Q: An arginine stands beside a tryptophan on one helix of the target, competence protein ComFC from Bacillaceae. What is set against that surface?

A: A 63-residue minibinder with two helices joined by a loop. Its complexes are computer models, and every effect on binding is predicted from them rather than measured.

Q: The target sequence is: MKCGRPDGDGICPDCRQWQVTNPGLLEWNRSVFSYEEAAKDFVARWKYRGDYALLEALIPEVQRIFKREQLGEVSFLAVPLSIEREKERGFNQSEAIIHHLGLKPIHAFKRVHSGKQAKKGRQGRLRGINPFSLVTEVDGPCVIVDDIYTTGRTIRHMAALLKQSGCPAVYSFTLFR

The starting binder is: MTPKQKRLTRFIEILNEFIAEVEQELADAPDNPDAKYTPAQYRRILRSYRRLRSNTRAMLAAQ

Each round edits the binder that is the running best. Are Phe11 to Lys and Val22 to Thr a gain or a loss?

A: A large predicted loss, with no reliable pose. In the first helix, Phe11 lies against target Phe42, Leu54, Ala57 and Leu58, while Val22 only grazes the target. A charge probably suits that greasy patch poorly, though the edits are not separated.

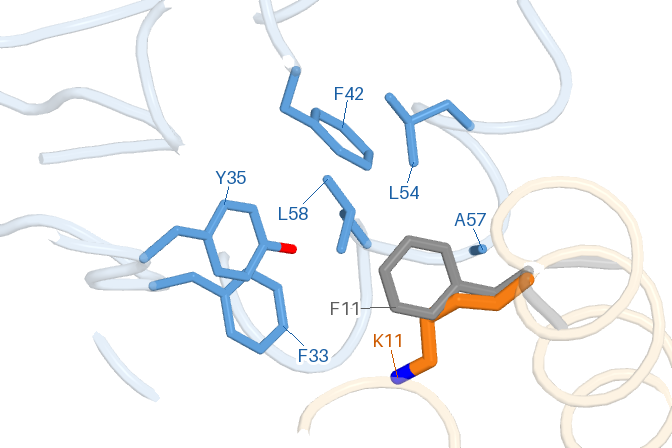
Phe11 to Lys on the earlier pose near target Phe42, Leu54 and Leu58, with old side chains gray, new ones orange and target residues blue. These views use one predicted model apiece and draw its polar contacts as dashes; the text counts only contacts that most of the models share.

Q: Does Arg10 to Phe raise affinity?

A: No, predicted affinity is about unchanged, so Arg10 stays. The edit gives up a salt bridge to target Asp51 but removes a like charge near target Arg49 and adds packing on Leu54. These effects may cancel.

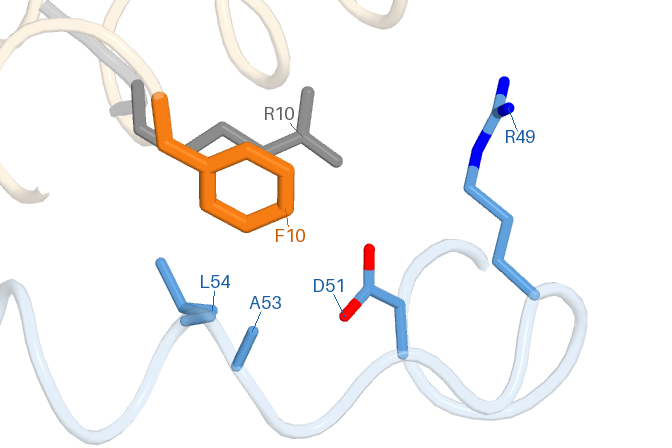
Arg10 to Phe beside target Arg49, Asp51, Ala53 and Leu54.

Q: After Val22 to Leu and Ser48 to Tyr, does the binder attach better?

A: Yes, in the prediction, and this becomes the running best. The pose shifts, and Leu22 reaches target Arg45. On the second helix, Ser48 hardly meets the target, whereas Tyr48 covers target Phe33, Tyr35 and Ala38 and hydrogen-bonds to the backbone of Val32 and Ser34. Either larger side chain may help by filling unused space.

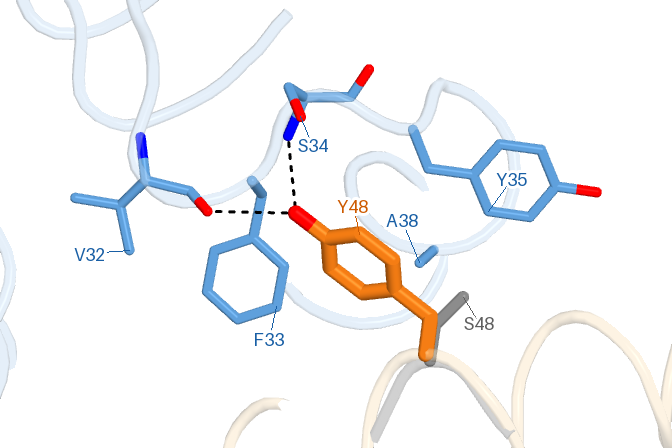
Ser48 to Tyr near target Phe33, Ser34 and Tyr35, with the old binder on the new pose.

Q: Phe18 to Met with Tyr49 to Leu: gain or loss?

A: A large computed loss. The pose moves, and Met18 misses target Trp46 and Arg49, which the phenylalanine touches. Leu49 retains only target Phe33, lacking the hydroxyl and reach with which tyrosine hydrogen-bonds to target Asp41 and the Phe42 backbone.

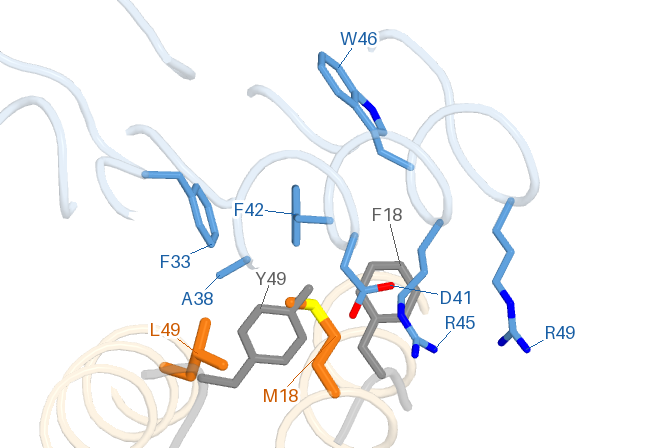
Phe18 to Met and Tyr49 to Leu around target Asp41, Phe42 and Trp46.

Q: Do Phe18 to Leu and Glu21 to Lys improve affinity?

A: No, predicted affinity falls sharply, and no dependable pose emerges. Phe18 rests among target Phe42, Arg45, Trp46 and Arg49, and Glu21 pairs with those arginines. Losing the ring could hurt, as could bringing a positive charge to a positive patch.

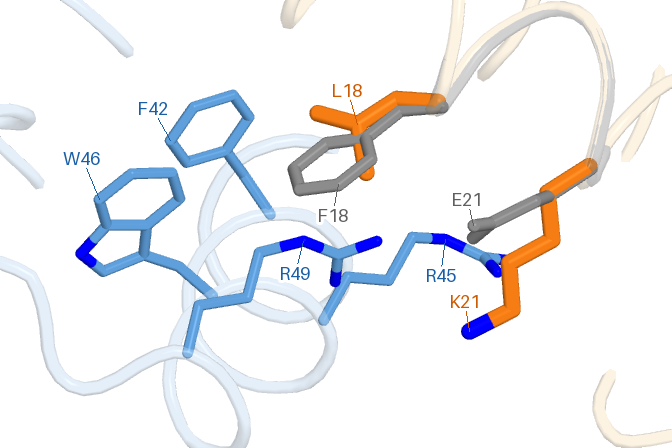
Phe18 to Leu and Glu21 to Lys on the earlier pose, by target Arg45, Trp46 and Arg49.

Q: Is attachment better with Glu17 to Phe and Leu22 to Tyr?

A: No, it is predicted to be much poorer, with the placement uncertain. Phenylalanine cannot replace the salt bridge from Glu17 to target Arg49, and tyrosine may be too bulky where Leu22 meets target Arg45.

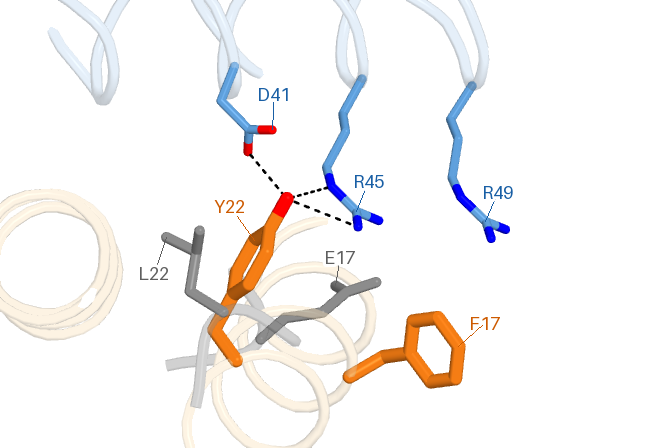
Leu22 to Tyr and Glu17 to Phe near target Asp41, Arg45 and Arg49.

Q: Are Arg7 to Lys and Glu21 to Lys a gain or a loss?

A: A predicted loss. The binder shifts, and position 7 leaves target Glu56 and Pro60 for Asp51. Lys21 finds a salt bridge with target Asp41 but sits near Arg45, probably a poor trade for the glutamate's pairing with Arg45 and Arg49.

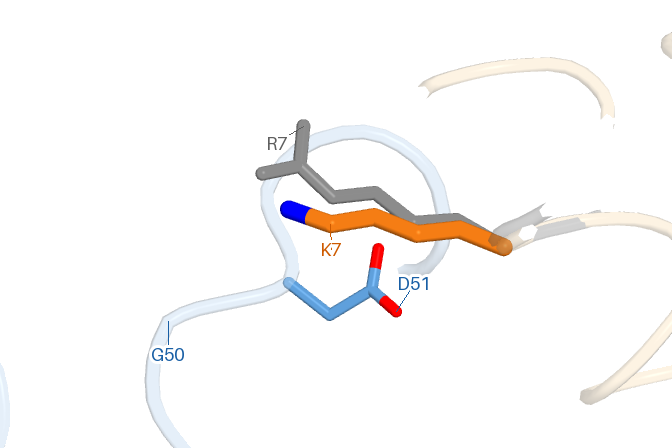
Arg7 to Lys near target Gly50 and Asp51, with the old binder on the new pose.

Q: Do Ile14 to Val and Arg44 to Ile raise affinity?

A: Yes, computed affinity improves, making this the running best. Position 14 moves from target Phe42 to Trp46, which binder Phe11 now touches too. On the second helix, Ile44 keeps the packing on target Tyr35 while giving up the arginine's hydrogen bond to it and salt bridge to Glu37. Better nonpolar fit may outweigh those losses, but neither edit can be credited alone.

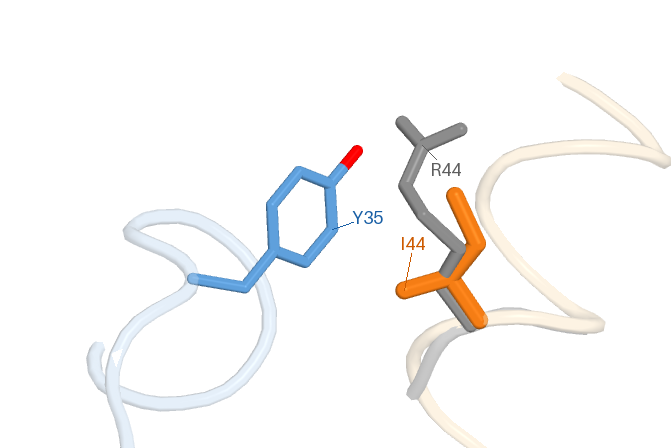
Arg44 to Ile against target Tyr35, with the old binder on the new pose.

Q: Does the binder attach better after Phe18 to Met alone?

A: No, the model has it attaching far less well. Methionine touches the same target residues, Phe42, Arg45, Trp46 and Arg49, so its list of neighbours does not explain the drop. A rigid, flat ring plausibly fits among aromatics and arginines better than a flexible chain.

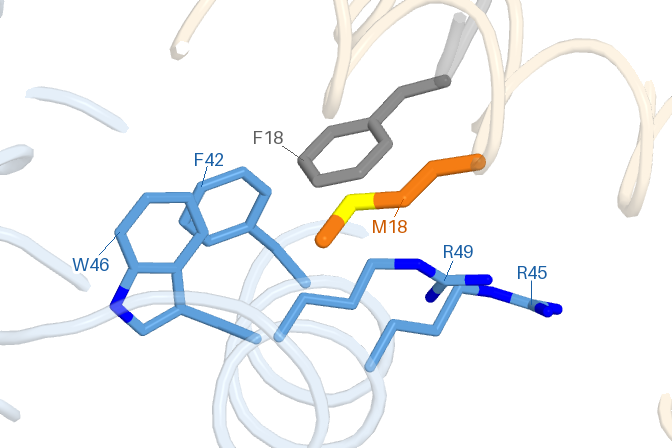
Phe18 to Met among target Phe42, Arg45, Trp46 and Arg49.

Q: Is Tyr48 to Phe a gain or a loss?

A: A large predicted loss. Removing the hydroxyl removes the hydrogen bond to target Ser34, and the ring leaves target Tyr35 for Phe42 and Phe176. The hydroxyl seems to hold the ring in place along the target's loop.

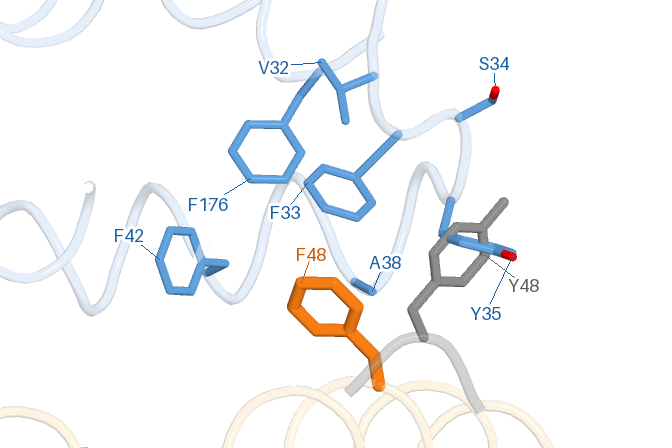
Tyr48 to Phe near target Phe33, Ser34, Tyr35, Phe42 and Phe176.

Q: Do Arg7 to Leu and Arg51 to Asp increase affinity?

A: No, expected affinity drops steeply, and the model cannot place the binder reliably. Arg7 lies against target Glu56. Arg51, on the second helix, bonds to the target's Val32 backbone and pairs with Glu61, which an aspartate would probably repel.

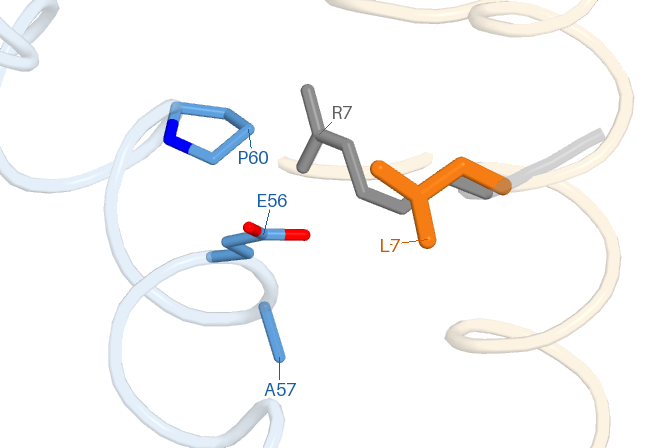
Arg7 to Leu on the earlier pose, by target Glu56, Ala57 and Pro60.

Q: After Phe11 to Tyr and Leu22 to Arg, is attachment better?

A: No, it is predicted to be far weaker, without a trustworthy pose. Phe11 sits against target Phe42, Trp46 and Ala57, where a hydroxyl may lack a partner. Arg22 would bring a like charge to target Arg45. Either could be responsible.

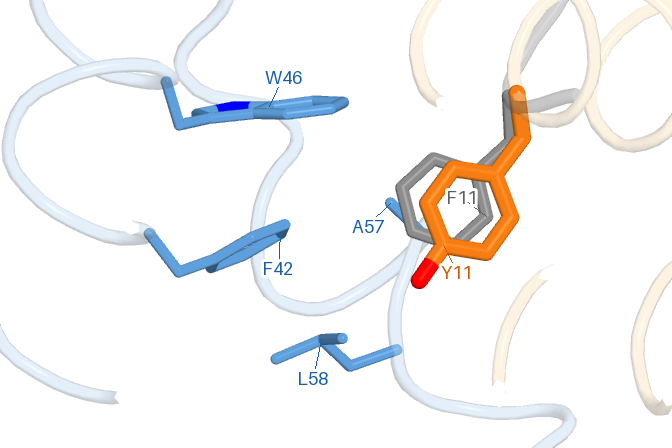
Phe11 to Tyr on the earlier pose, among target Phe42, Trp46, Ala57 and Leu58.

Q: Glu25 to Gln with Lys36 to Ile: gain or loss?

A: A large computed loss, with no settled pose. Replacing Lys36 in the binder's loop removes a like charge near target Arg45, but glutamine forfeits Glu25's salt bridge to that arginine. The bridge may matter more, or the loop may tolerate isoleucine poorly.

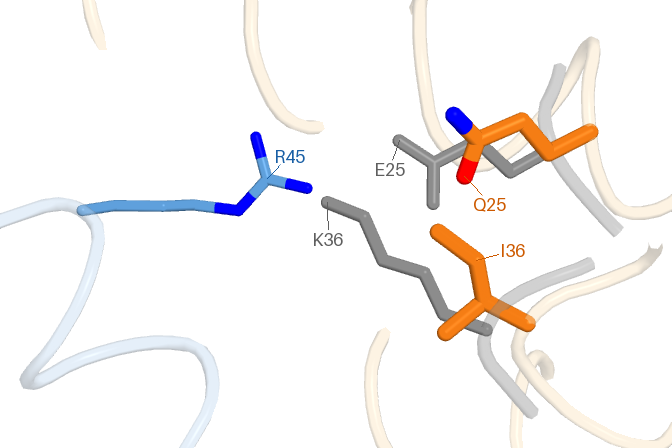
Glu25 to Gln and Lys36 to Ile beside target Arg45.

Q: Do Arg7 to Met and Phe18 to Met improve affinity?

A: No, modelled affinity is much lower. Met7 still touches target Glu56, while Met18 loses target Trp46. Since Phe18 to Met is predicted to be costly by itself, this says little about position 7.

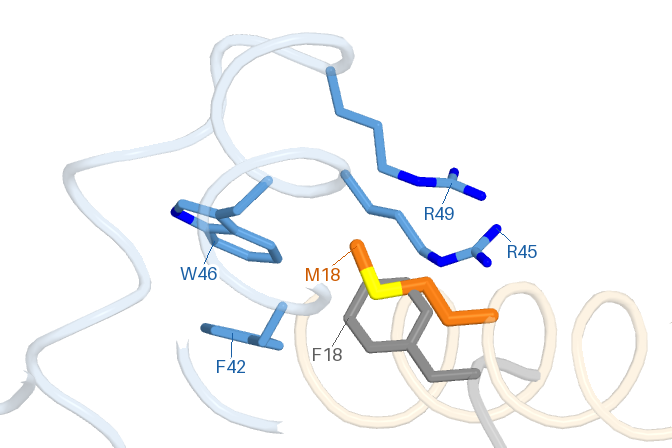
Phe18 to Met near target Phe42, Arg45, Trp46 and Arg49.

Q: Does the binder attach better with Arg51 to Glu and Asn55 to Ile?

A: No, far less well in the prediction. Glu51 makes no lasting contact, giving up the arginine's salt bridge to target Glu61. A helical turn further on, Asn55 hydrogen-bonds to that glutamate and touches target Arg64, whereas Ile55 merely brushes target Tyr35. Together the edits appear to release this end of the helix.

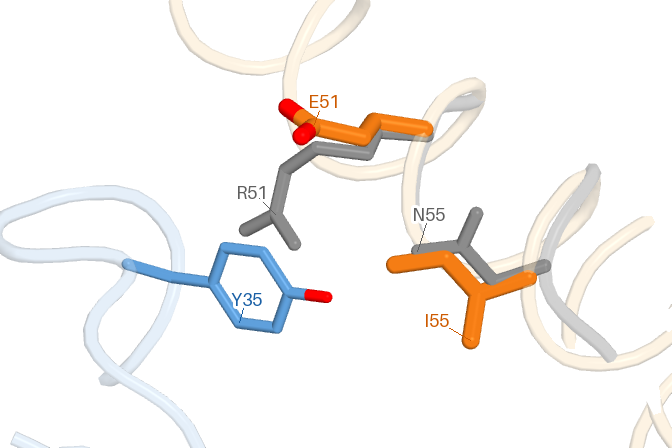
Asn55 to Ile and Arg51 to Glu with target Tyr35, the old binder laid on the new pose.

Q: Are Val14 to Ile and Asn55 to Gln a gain or a loss?

A: A large predicted loss, although each adds just one carbon. Ile14 leaves target Trp46 and only skims Leu54. Gln55 keeps the amide but loses the hydrogen bond to target Glu61 and finds no stable partner. Length may matter at either position.

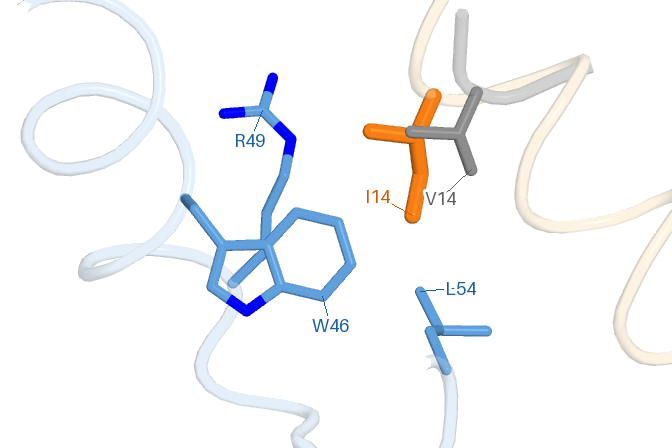
Val14 to Ile near target Trp46, Arg49 and Leu54.

Q: Do Leu22 to Ile and Asn55 to Asp raise affinity?

A: No, computed affinity falls a long way. Ile22 still meets target Arg45, but Asp55 hydrogen-bonds to target Tyr35 instead of Glu61. Aspartate lacks asparagine's hydrogen-bond donor and would be expected to repel the glutamate.

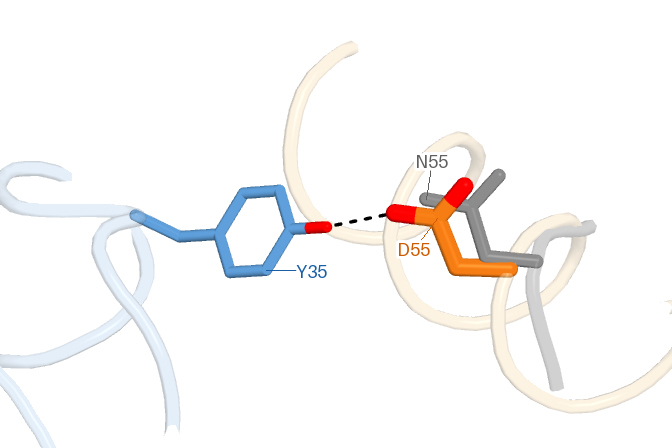
Asn55 to Asp by target Tyr35, with the old binder on the new pose.

Q: Is attachment better after Asn55 to Thr?

A: Yes, it is predicted to be better, and this becomes the running best. Threonine keeps the hydrogen bond to target Glu61 and the contact with Arg64, and adds packing on Pro60. A short side chain offering both a hydroxyl and a methyl seems to suit this partly polar spot.

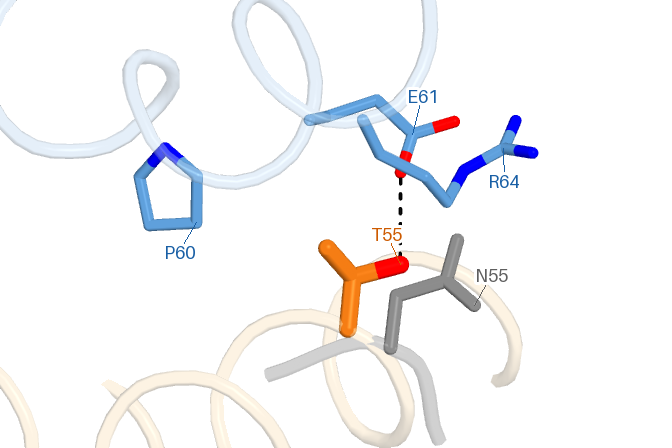
Asn55 to Thr against target Pro60, Glu61 and Arg64.

Q: Ile44 to Arg with Thr55 to Asn: gain or loss?

A: A large modelled loss. Arg44 regains its bonds to target Tyr35 and Glu37, but the pose shifts, Asn55 holds no lasting contact, and binder Phe11 leaves target Trp46. A recovered salt bridge apparently cannot make up for the poorer fit elsewhere.

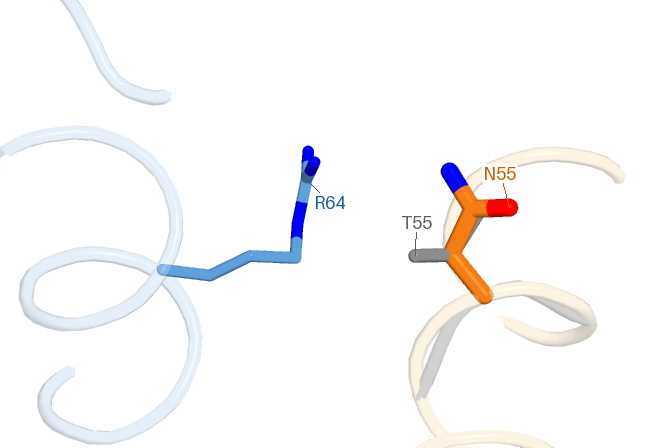
Thr55 to Asn near target Arg64, with the old binder on the new pose.

Q: Which design is best overall?

A: The one carrying Val22 to Leu, Ser48 to Tyr, Ile14 to Val, Arg44 to Ile and Asn55 to Thr. It is predicted to bind far better than the start, and its interface is modelled with confidence.

Its sequence is: MTPKQKRLTRFIEVLNEFIAELEQELADAPDNPDAKYTPAQYRIILRYYRRLRSTTRAMLAAQ

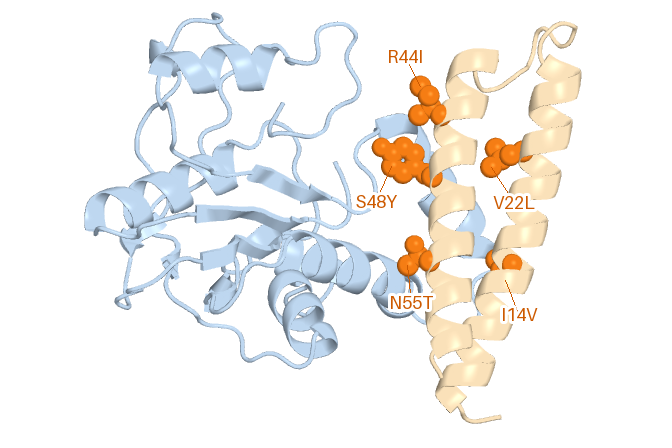
The final complex, with the target pale blue, the binder pale orange and side chains that differ from the start as orange spheres.

Q: What does this target want from a binder?

A: On the binder's first helix, the predictions favor Phe11 and Val14 against target Trp46, and Phe18 between that tryptophan and target Arg45 and Arg49. Glutamates at binder positions 17, 21 and 25 complement those arginines, with Leu22 lying against Arg45. Position 10 appears more tolerant.

On the second helix, they favor Ile44 against target Tyr35, Tyr48 bonding to target Ser34, and Tyr49 bonding to target Asp41. Binder Arg51 and Thr55 meet target Glu61, the threonine also resting on Pro60.

They most directly disfavor methionine at binder position 18 and losing the hydroxyl at 48. Paired edits, which are less conclusive, also argue against polar groups at 11, positive charges at 21 or 22, and acids at 51 or 55.